Interviewer: Which surface of the target does this antibody cover, and what chemistry does it offer? The target is a phosphopantetheine-binding protein from Flavobacterium psychroterrae, and the binder is an antibody Fv with a heavy chain (HC) and a light chain (LC).
Target sequence: QYVAPVTDLEIELVKIWQEVLGVETIGITDNFFELGGHSLSATVVINKIMKSLNIEISLRDFLFKNDIRGIAEVISEREWLTTEVSFKNEIII
Starting antibody: VH: QVQLQQPGAELVKPGASVKLSCKASGYTSKFNGMNWVKQRPGQGLEWIGNIFSRSRISHYNEKFKNKATLTVDTSSSTAYMQLSSLTSDDSAVYYCANFTQISAYWGQGTLVTVSA VL: DIVMTQAAPSVPVTPGESVSISCRSSKSLLDSNGNSYLYWFLQRPGQSPQLLIYRVSNRASGVPDRFSGSGSGTAFTLRISRVEAEDVGVYYCLQRGYYSSTFGAGTKLELK

Designer: It covers a helix running from Ala72 to Leu81, the loop after it through Lys88, and nearby Thr7, Asp8, Leu9 and Ile55. The surface is mixed: Leu9, Ile55 and Ile75 are greasy, Glu79 and Glu84 are acidic, and Trp80 is a broad aromatic. Poses and verdicts alike are computed, inferred from how a structure prediction model rates the interface, not measured. Numbering is sequential along each chain.

Interviewer: The first candidate carries HC Ser55Asn and LC Arg96Met. How does it compare with the reference, here the starting design?

Designer: It is predicted to be strongly deleterious, so the reference stays. HC Ser55 sits against target Ile75 and Ser76 and hydrogen-bonds to Glu79 through both backbone and side chain. LC Arg96 lies on Trp80, its side chain bonded to that residue's backbone. With both edits the model finds no reliable placement. Methionine cannot replace arginine's polar contact, which may contribute, but the two edits are not separated.

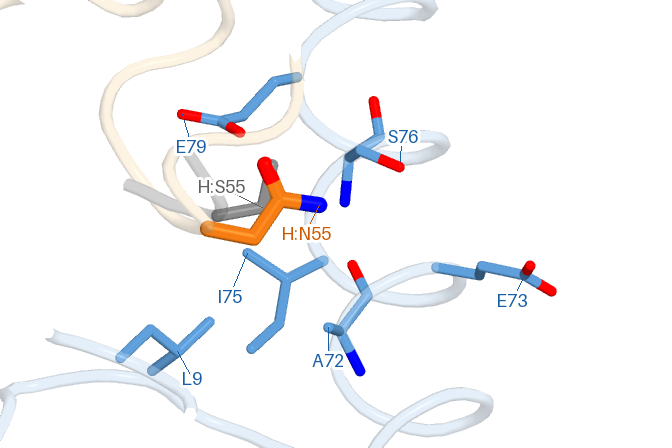
HC Ser55Asn laid onto the reference's pose, with the old side chain in gray, the new one in orange and target residues Leu9, Ala72, Glu73, Ile75, Ser76 and Glu79 in blue. These views use one predicted model apiece and draw its polar contacts as dashes; only those that persist from model to model count as bonds in the text.

Interviewer: Next, HC Arg54Ile with LC Tyr98Pro?

Designer: This pair is predicted to be beneficial and becomes the reference. HC Arg54 touches target Ile55 and Glu79 and bonds to the backbone of Asn54. Ile54 gives up that side-chain bond but reaches Leu9, Ile55, Ile75 and Glu79, keeping its own backbone bond to Glu79. An apolar side chain plausibly suits this greasy pocket better. LC Pro98 keeps contact with Trp80 but loses tyrosine's hydrogen bond to Ser76, so the gain can't be assigned to one edit.

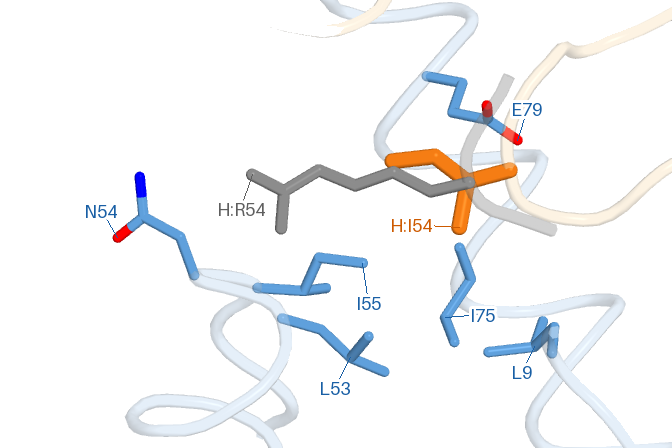
HC Arg54Ile beside target residues Leu9, Leu53, Asn54, Ile55, Ile75 and Glu79.

Interviewer: What about HC Thr28Asn/Ser55Asp?

Designer: Strongly deleterious, by prediction; the reference is unchanged. HC Thr28 pairs backbone to backbone with target Ser86 and lies along Ser86, Phe87 and Lys88, while Ser55 holds Glu79. Neither replacement gets a dependable position. Asp55 would put a negative charge near acidic Glu79, a likely source of repulsion, though Asn28 may share the blame.

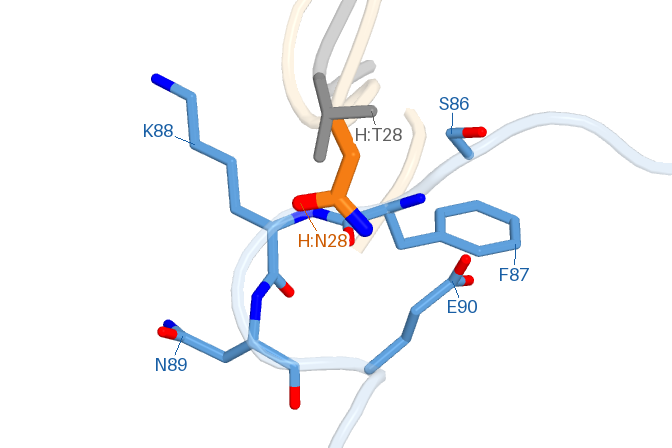
HC Thr28Asn laid onto the reference's pose, near target residues Ser86, Phe87, Lys88, Asn89 and Glu90.

Interviewer: Then HC Arg56Ser with LC Tyr99His?

Designer: The candidate is predicted to be beneficial, and both edits carry forward. HC Arg56 rests on target Thr7 and forms a salt bridge with Asp8; Ser56 keeps only the Thr7 contact. LC Tyr99 merely grazes Glu77, and His99 has no lasting contact. The contacts don't explain the improvement: a salt bridge disappears and nothing visible replaces it.

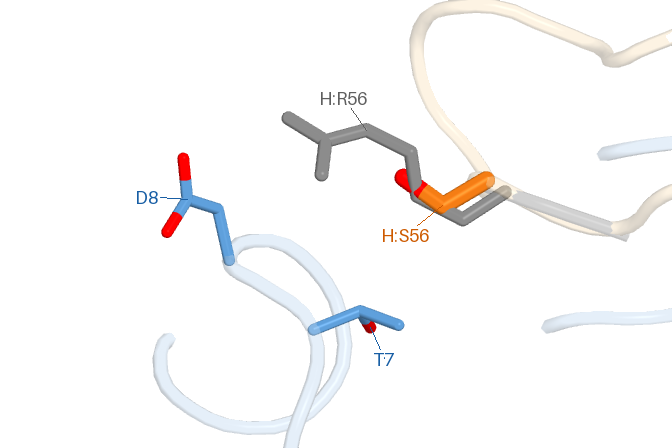
HC Arg56Ser beside target residues Thr7 and Asp8.

Interviewer: Four edits now: HC Thr28Asn/Ile54Lys/Ser55Asn and LC Pro98Lys.

Designer: Together they are predicted to be strongly deleterious, and the reference holds. The antibody shifts to a different pose. HC Asn28 now meets target Ala4, Val6, Glu10 and Ile28, Lys54 forms a salt bridge with Glu77, and Asn55 loses its grip on Glu79. LC Lys98 leaves Trp80 for Thr83. Lysine's charge probably fits poorly where Ile54 had sat among Ile55 and Ile75, but no single edit is isolated.

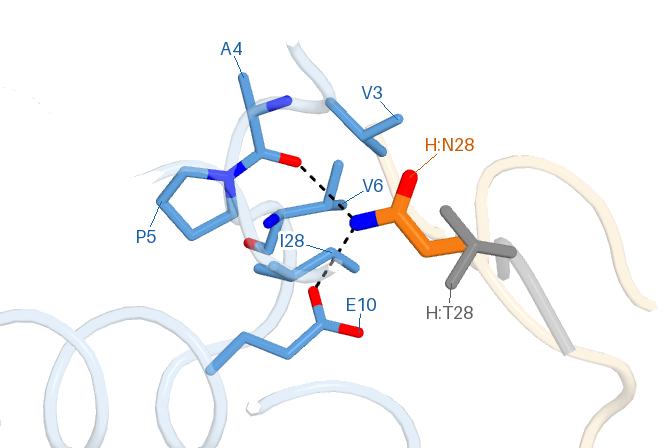
HC Thr28Asn in the new pose, with the old binder laid onto it and target residues Val3, Ala4, Pro5, Val6, Glu10 and Ile28 drawn.

Interviewer: How do LC Arg96Leu and Pro98Trp fare?

Designer: The pair is predicted to be strongly deleterious and is not kept. In the reference, Arg96 lies on target Trp80 and bonds to its backbone, with Pro98 against the same tryptophan. After the edits, neither residue has a trustworthy position. Leucine, like methionine earlier, lacks arginine's polar group, which may matter here; bulky Trp98 could equally be at fault.

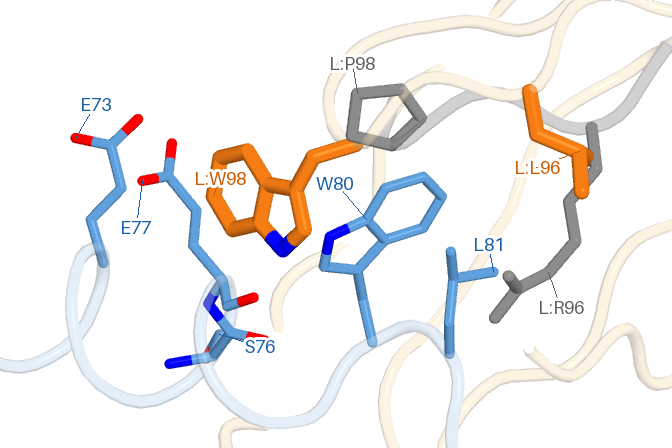
LC Arg96Leu and Pro98Trp near target residues Glu73, Ser76, Glu77, Trp80 and Leu81.

Interviewer: And HC Gly33Ser/Phe52Gly/Ser53Leu with LC Gly97Leu?

Designer: This set is predicted to be beneficial, so all four edits enter the reference. HC Phe52 had rested on target Ser76, Glu79 and Trp80; Gly52 only skims Glu79. Ser33 gains contact with Glu79, and Leu53 retains the backbone bond there. LC Leu97 loses glycine's backbone bond to Trp80. Elsewhere, HC Phe31 reaches Ile75 and Arg78 and Ser29 bonds to Glu84, while Asn32 loses its contacts with Glu79 and Thr82. Removing bulky Phe52 may allow this rearrangement, but the credit belongs to the group.

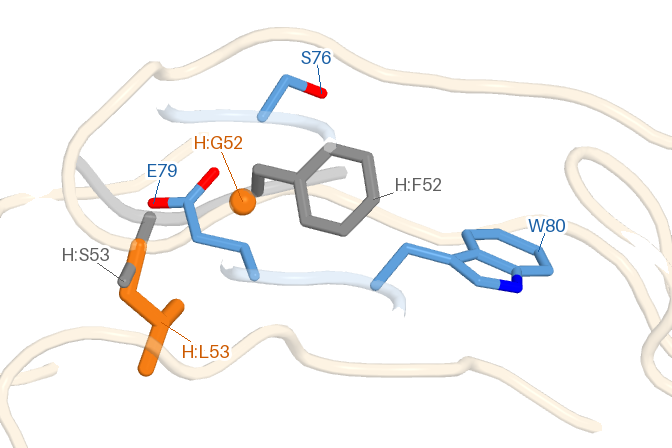
HC Phe52Gly and Ser53Leu beside target residues Ser76, Glu79 and Trp80.

Interviewer: What happens with HC Phe31Ser/Ser56Gly?

Designer: The candidate is predicted to be deleterious, and the reference remains. Phe31 covers target Ile75, Arg78 and Glu79, whereas Ser31 only brushes Arg78, Glu79 and Thr82. Gly56 drops the Thr7 contact. HC Trp47 and Asn50 also come away from Trp80, though LC Tyr37 and Leu97 gain contacts there. Serine is probably too small and polar to replace Phe31's apolar cover, but Ser56Gly is not ruled out as a cause.

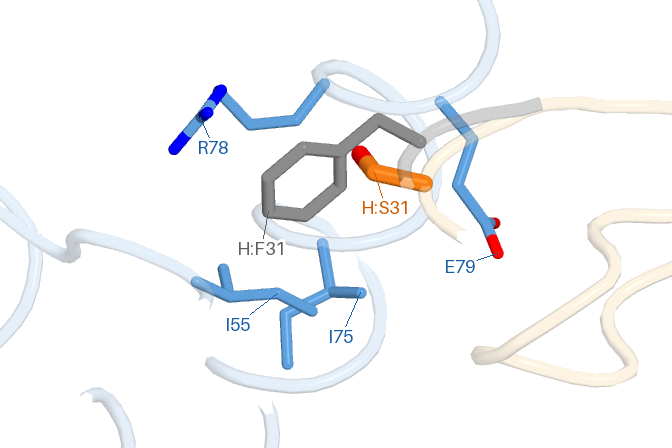
HC Phe31Ser beside target residues Ile55, Ile75, Arg78 and Glu79.

Interviewer: HC Ser29Glu/Phe31Leu?

Designer: Neutral, by prediction, so the reference doesn't change. Leu31 meets target Ile55 and Arg78 and adds a backbone bond to Thr82. Ser29's hydrogen bond to Glu84 is gone, and Glu29 just skims Ser86. Like charges may push Glu29 away from Glu84, perhaps offsetting any benefit from Leu31.

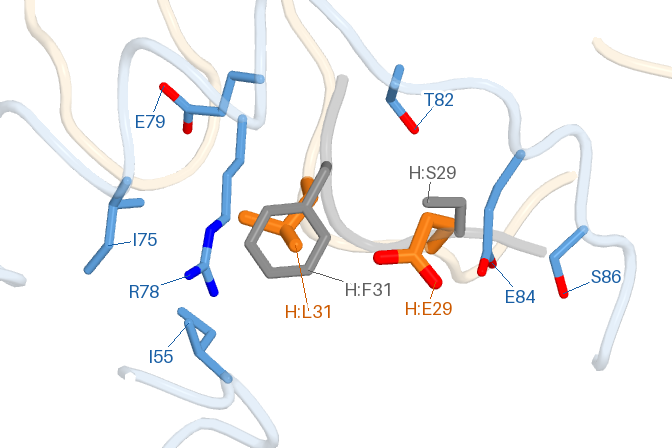
HC Ser29Glu and Phe31Leu near target residues Ile55, Ile75, Arg78, Glu79, Thr82, Glu84 and Ser86.

Interviewer: And Phe31Leu again, this time with HC Met34Ile?

Designer: That combination is predicted to be beneficial and becomes the reference. Leu31 touches target Ile55, Arg78 and Glu79, with its backbone bonded to Thr82. Residue 34 doesn't touch the target before or after, and LC His99 loses a hydrogen bond to Glu77. Leucine stays apolar while being smaller than phenylalanine, which may suit this spot, though Met34Ile could contribute indirectly.

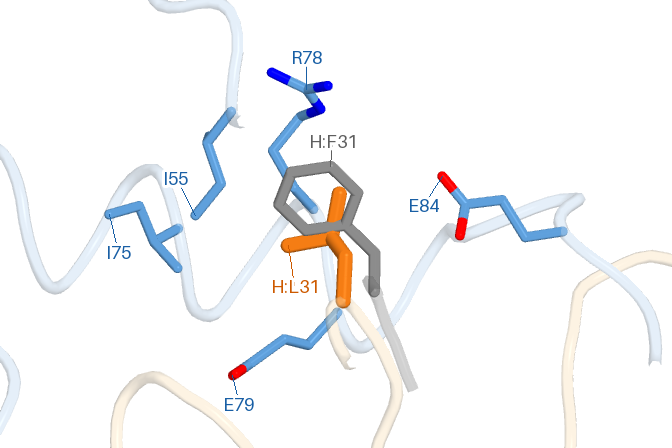
HC Phe31Leu beside target residues Ile55, Ile75, Arg78, Glu79 and Glu84.

Interviewer: Next, HC Gly26Asp/Thr100Arg with LC Leu97Phe/Ser101Asn.

Designer: They are predicted to be strongly deleterious, and none is kept. HC Arg100 keeps target Thr82 and adds Glu84, and LC Asn101 gains Trp80. Phe97 still only grazes Trp80, and Asp26 loses its faint touch on Ser86 and Phe87. Meanwhile, HC Ile54 loses Leu9 and Ile55, and Val2 loses Ser86. Loss of apolar contact around Ile54 may outweigh the new polar contacts, but the responsible edit is unclear.

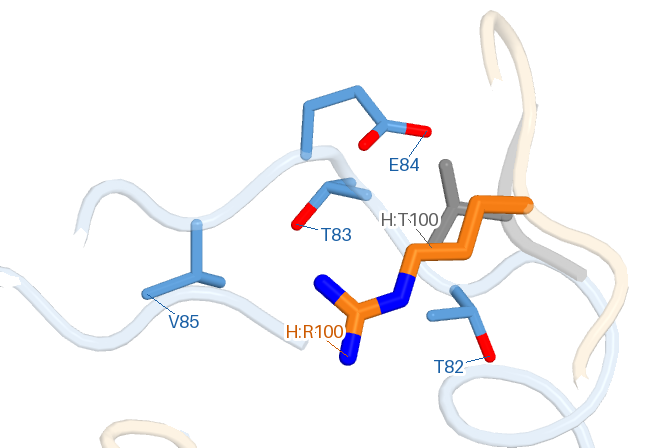
HC Thr100Arg near target residues Thr82, Thr83, Glu84 and Val85.

Interviewer: HC Thr28Asp/Leu31Phe/Asn32Pro with LC His99Arg?

Designer: The group is predicted to be deleterious, leaving the reference in place. HC Phe31 covers target Ile55, Ile75, Arg78 and Glu79 but loses leucine's backbone bond to Thr82. Asp28 trades contact with Phe87 for light touches, including one on Glu84, where its negative charge is probably unwelcome. Pro32 only skims Glu79, and LC Arg99 loses histidine's firm contact with Trp80. The penalty can't be divided among them.

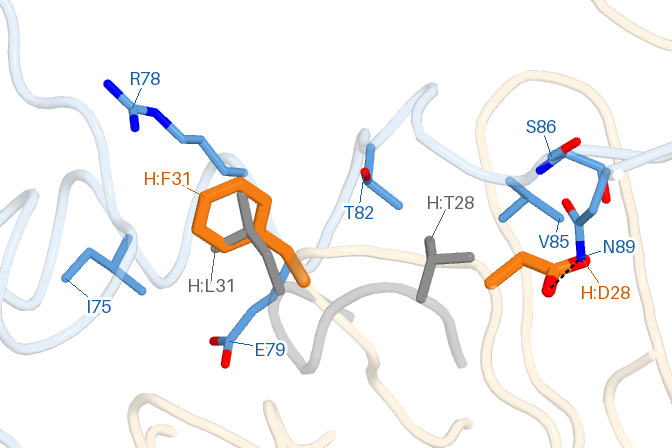
HC Thr28Asp and Leu31Phe near target residues Ile75, Arg78, Glu79, Thr82, Val85, Ser86 and Asn89.

Interviewer: What of HC Ser56Ala/His59Asp?

Designer: Strongly deleterious, the model predicts, and the reference stands. Ser56 rests on target Thr7, and His59 just grazes Ser76 and Trp80. Neither new residue is placed with confidence. Such modest contacts don't account for so large a loss.

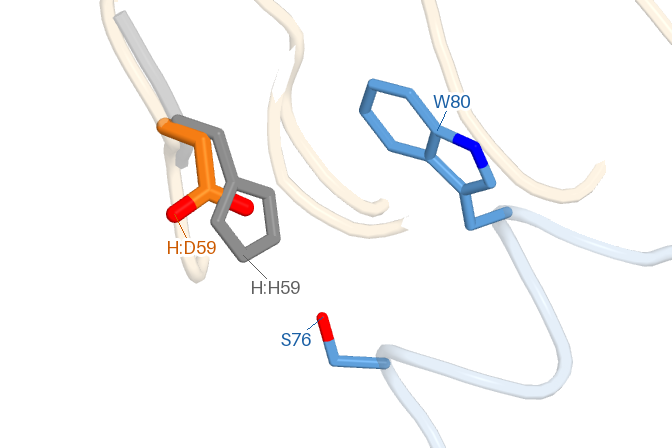
HC His59Asp laid onto the reference's pose, near target residues Ser76 and Trp80.

Interviewer: HC Gly26Tyr/Ser55Thr/Tyr105Gly and LC Leu97Tyr?

Designer: As a set they are predicted to be deleterious and are dropped. HC Thr55 keeps both hydrogen bonds to target Glu79, as its retained hydroxyl would allow, and touches Leu9, Ile75 and Ser76. But Tyr26 has no lasting contact, Gly105 swaps tyrosine's packing on Ser86 for a backbone bond, and LC Tyr97 still only skims Trp80. HC Leu31 also loses Ile55, and Ile54 loses Ile75. Thr55 itself looks well accommodated, so the cause may lie elsewhere.

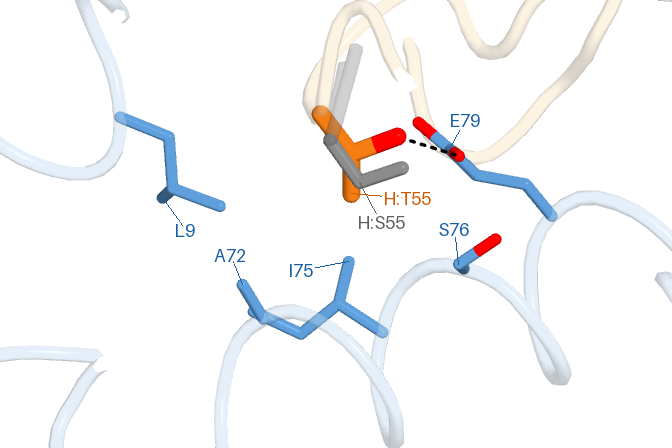
HC Ser55Thr beside target residues Leu9, Ala72, Ile75, Ser76 and Glu79.

Interviewer: And HC Ser29Ile/Ser56Gly?

Designer: This candidate is predicted to be strongly deleterious, so the reference is retained. Ser29 lightly touches target Glu84; Ile29 skims Val85 instead. Gly56, lacking a side chain, only grazes Thr7. HC Trp47 and Asn50 lose Trp80 and Val2 loses Ser86, despite new contacts from HC Tyr27, HC Thr100 and LC Tyr37. The weaker hold on Trp80 may matter, but neither edit is isolated.

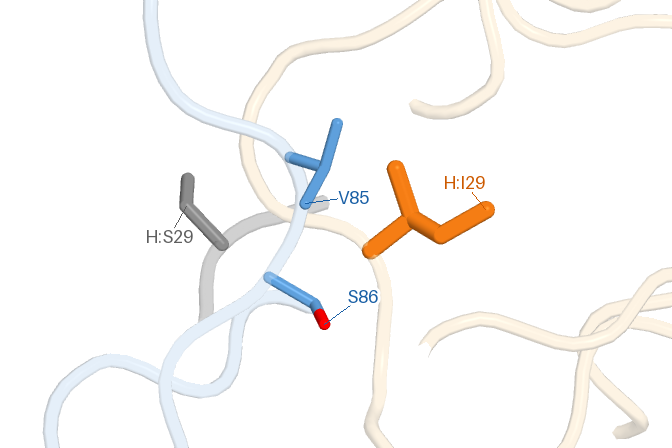
HC Ser29Ile in the new pose, with the old binder laid onto it and target residues Val85 and Ser86 drawn.

Interviewer: Which design finishes as the overall best?

Designer: The one that gained HC Phe31Leu/Met34Ile, on top of the edits carried forward before it. It is predicted to be strongly beneficial relative to the starting antibody.
Final antibody: VH: QVQLQQPGAELVKPGASVKLSCKASGYTSKLNSINWVKQRPGQGLEWIGNIGLISSISHYNEKFKNKATLTVDTSSSTAYMQLSSLTSDDSAVYYCANFTQISAYWGQGTLVTVSA VL: DIVMTQAAPSVPVTPGESVSISCRSSKSLLDSNGNSYLYWFLQRPGQSPQLLIYRVSNRASGVPDRFSGSGSGTAFTLRISRVEAEDVGVYYCLQRLPHSSTFGAGTKLELK

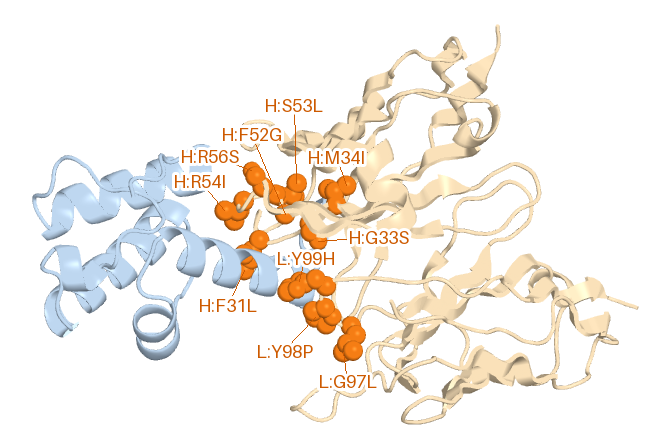
The whole final complex, with the target in pale blue, the binder in pale orange and the side chains that differ from the start as orange spheres.

Interviewer: So what does this target want from a binder?

Designer: The predictions favor an apolar side chain at HC 54, where isoleucine meets target Leu9, Ile55 and Ile75. HC 31 also seems to want apolar cover: leucine appears in the best design, and the serine candidate loses ground. At HC 55, a small hydroxyl residue suits Glu79. Serine is the safest choice, threonine keeps the contacts, and asparagine and aspartate appear only in strongly deleterious candidates.

On the light chain, keep Arg96 for Trp80, since both candidates replacing it fail badly. Pro98 adds compact contact with Trp80 and Leu81. HC Gln101, never edited, holds Leu81 and Thr82 through hydrogen bonds.

Serine at HC 56 is favored over the arginine it replaced, while glycine and alanine there appear only in losing candidates. HC Thr28 is best left alone, as asparagine and aspartate fare no better. Avoid adding negative charge near Glu79 and Glu84, and don't assume that a new salt bridge pays for lost apolar contact. Most edits came in groups, so these are modelled preferences, not proven rules, and whether the antibody really binds is unknown.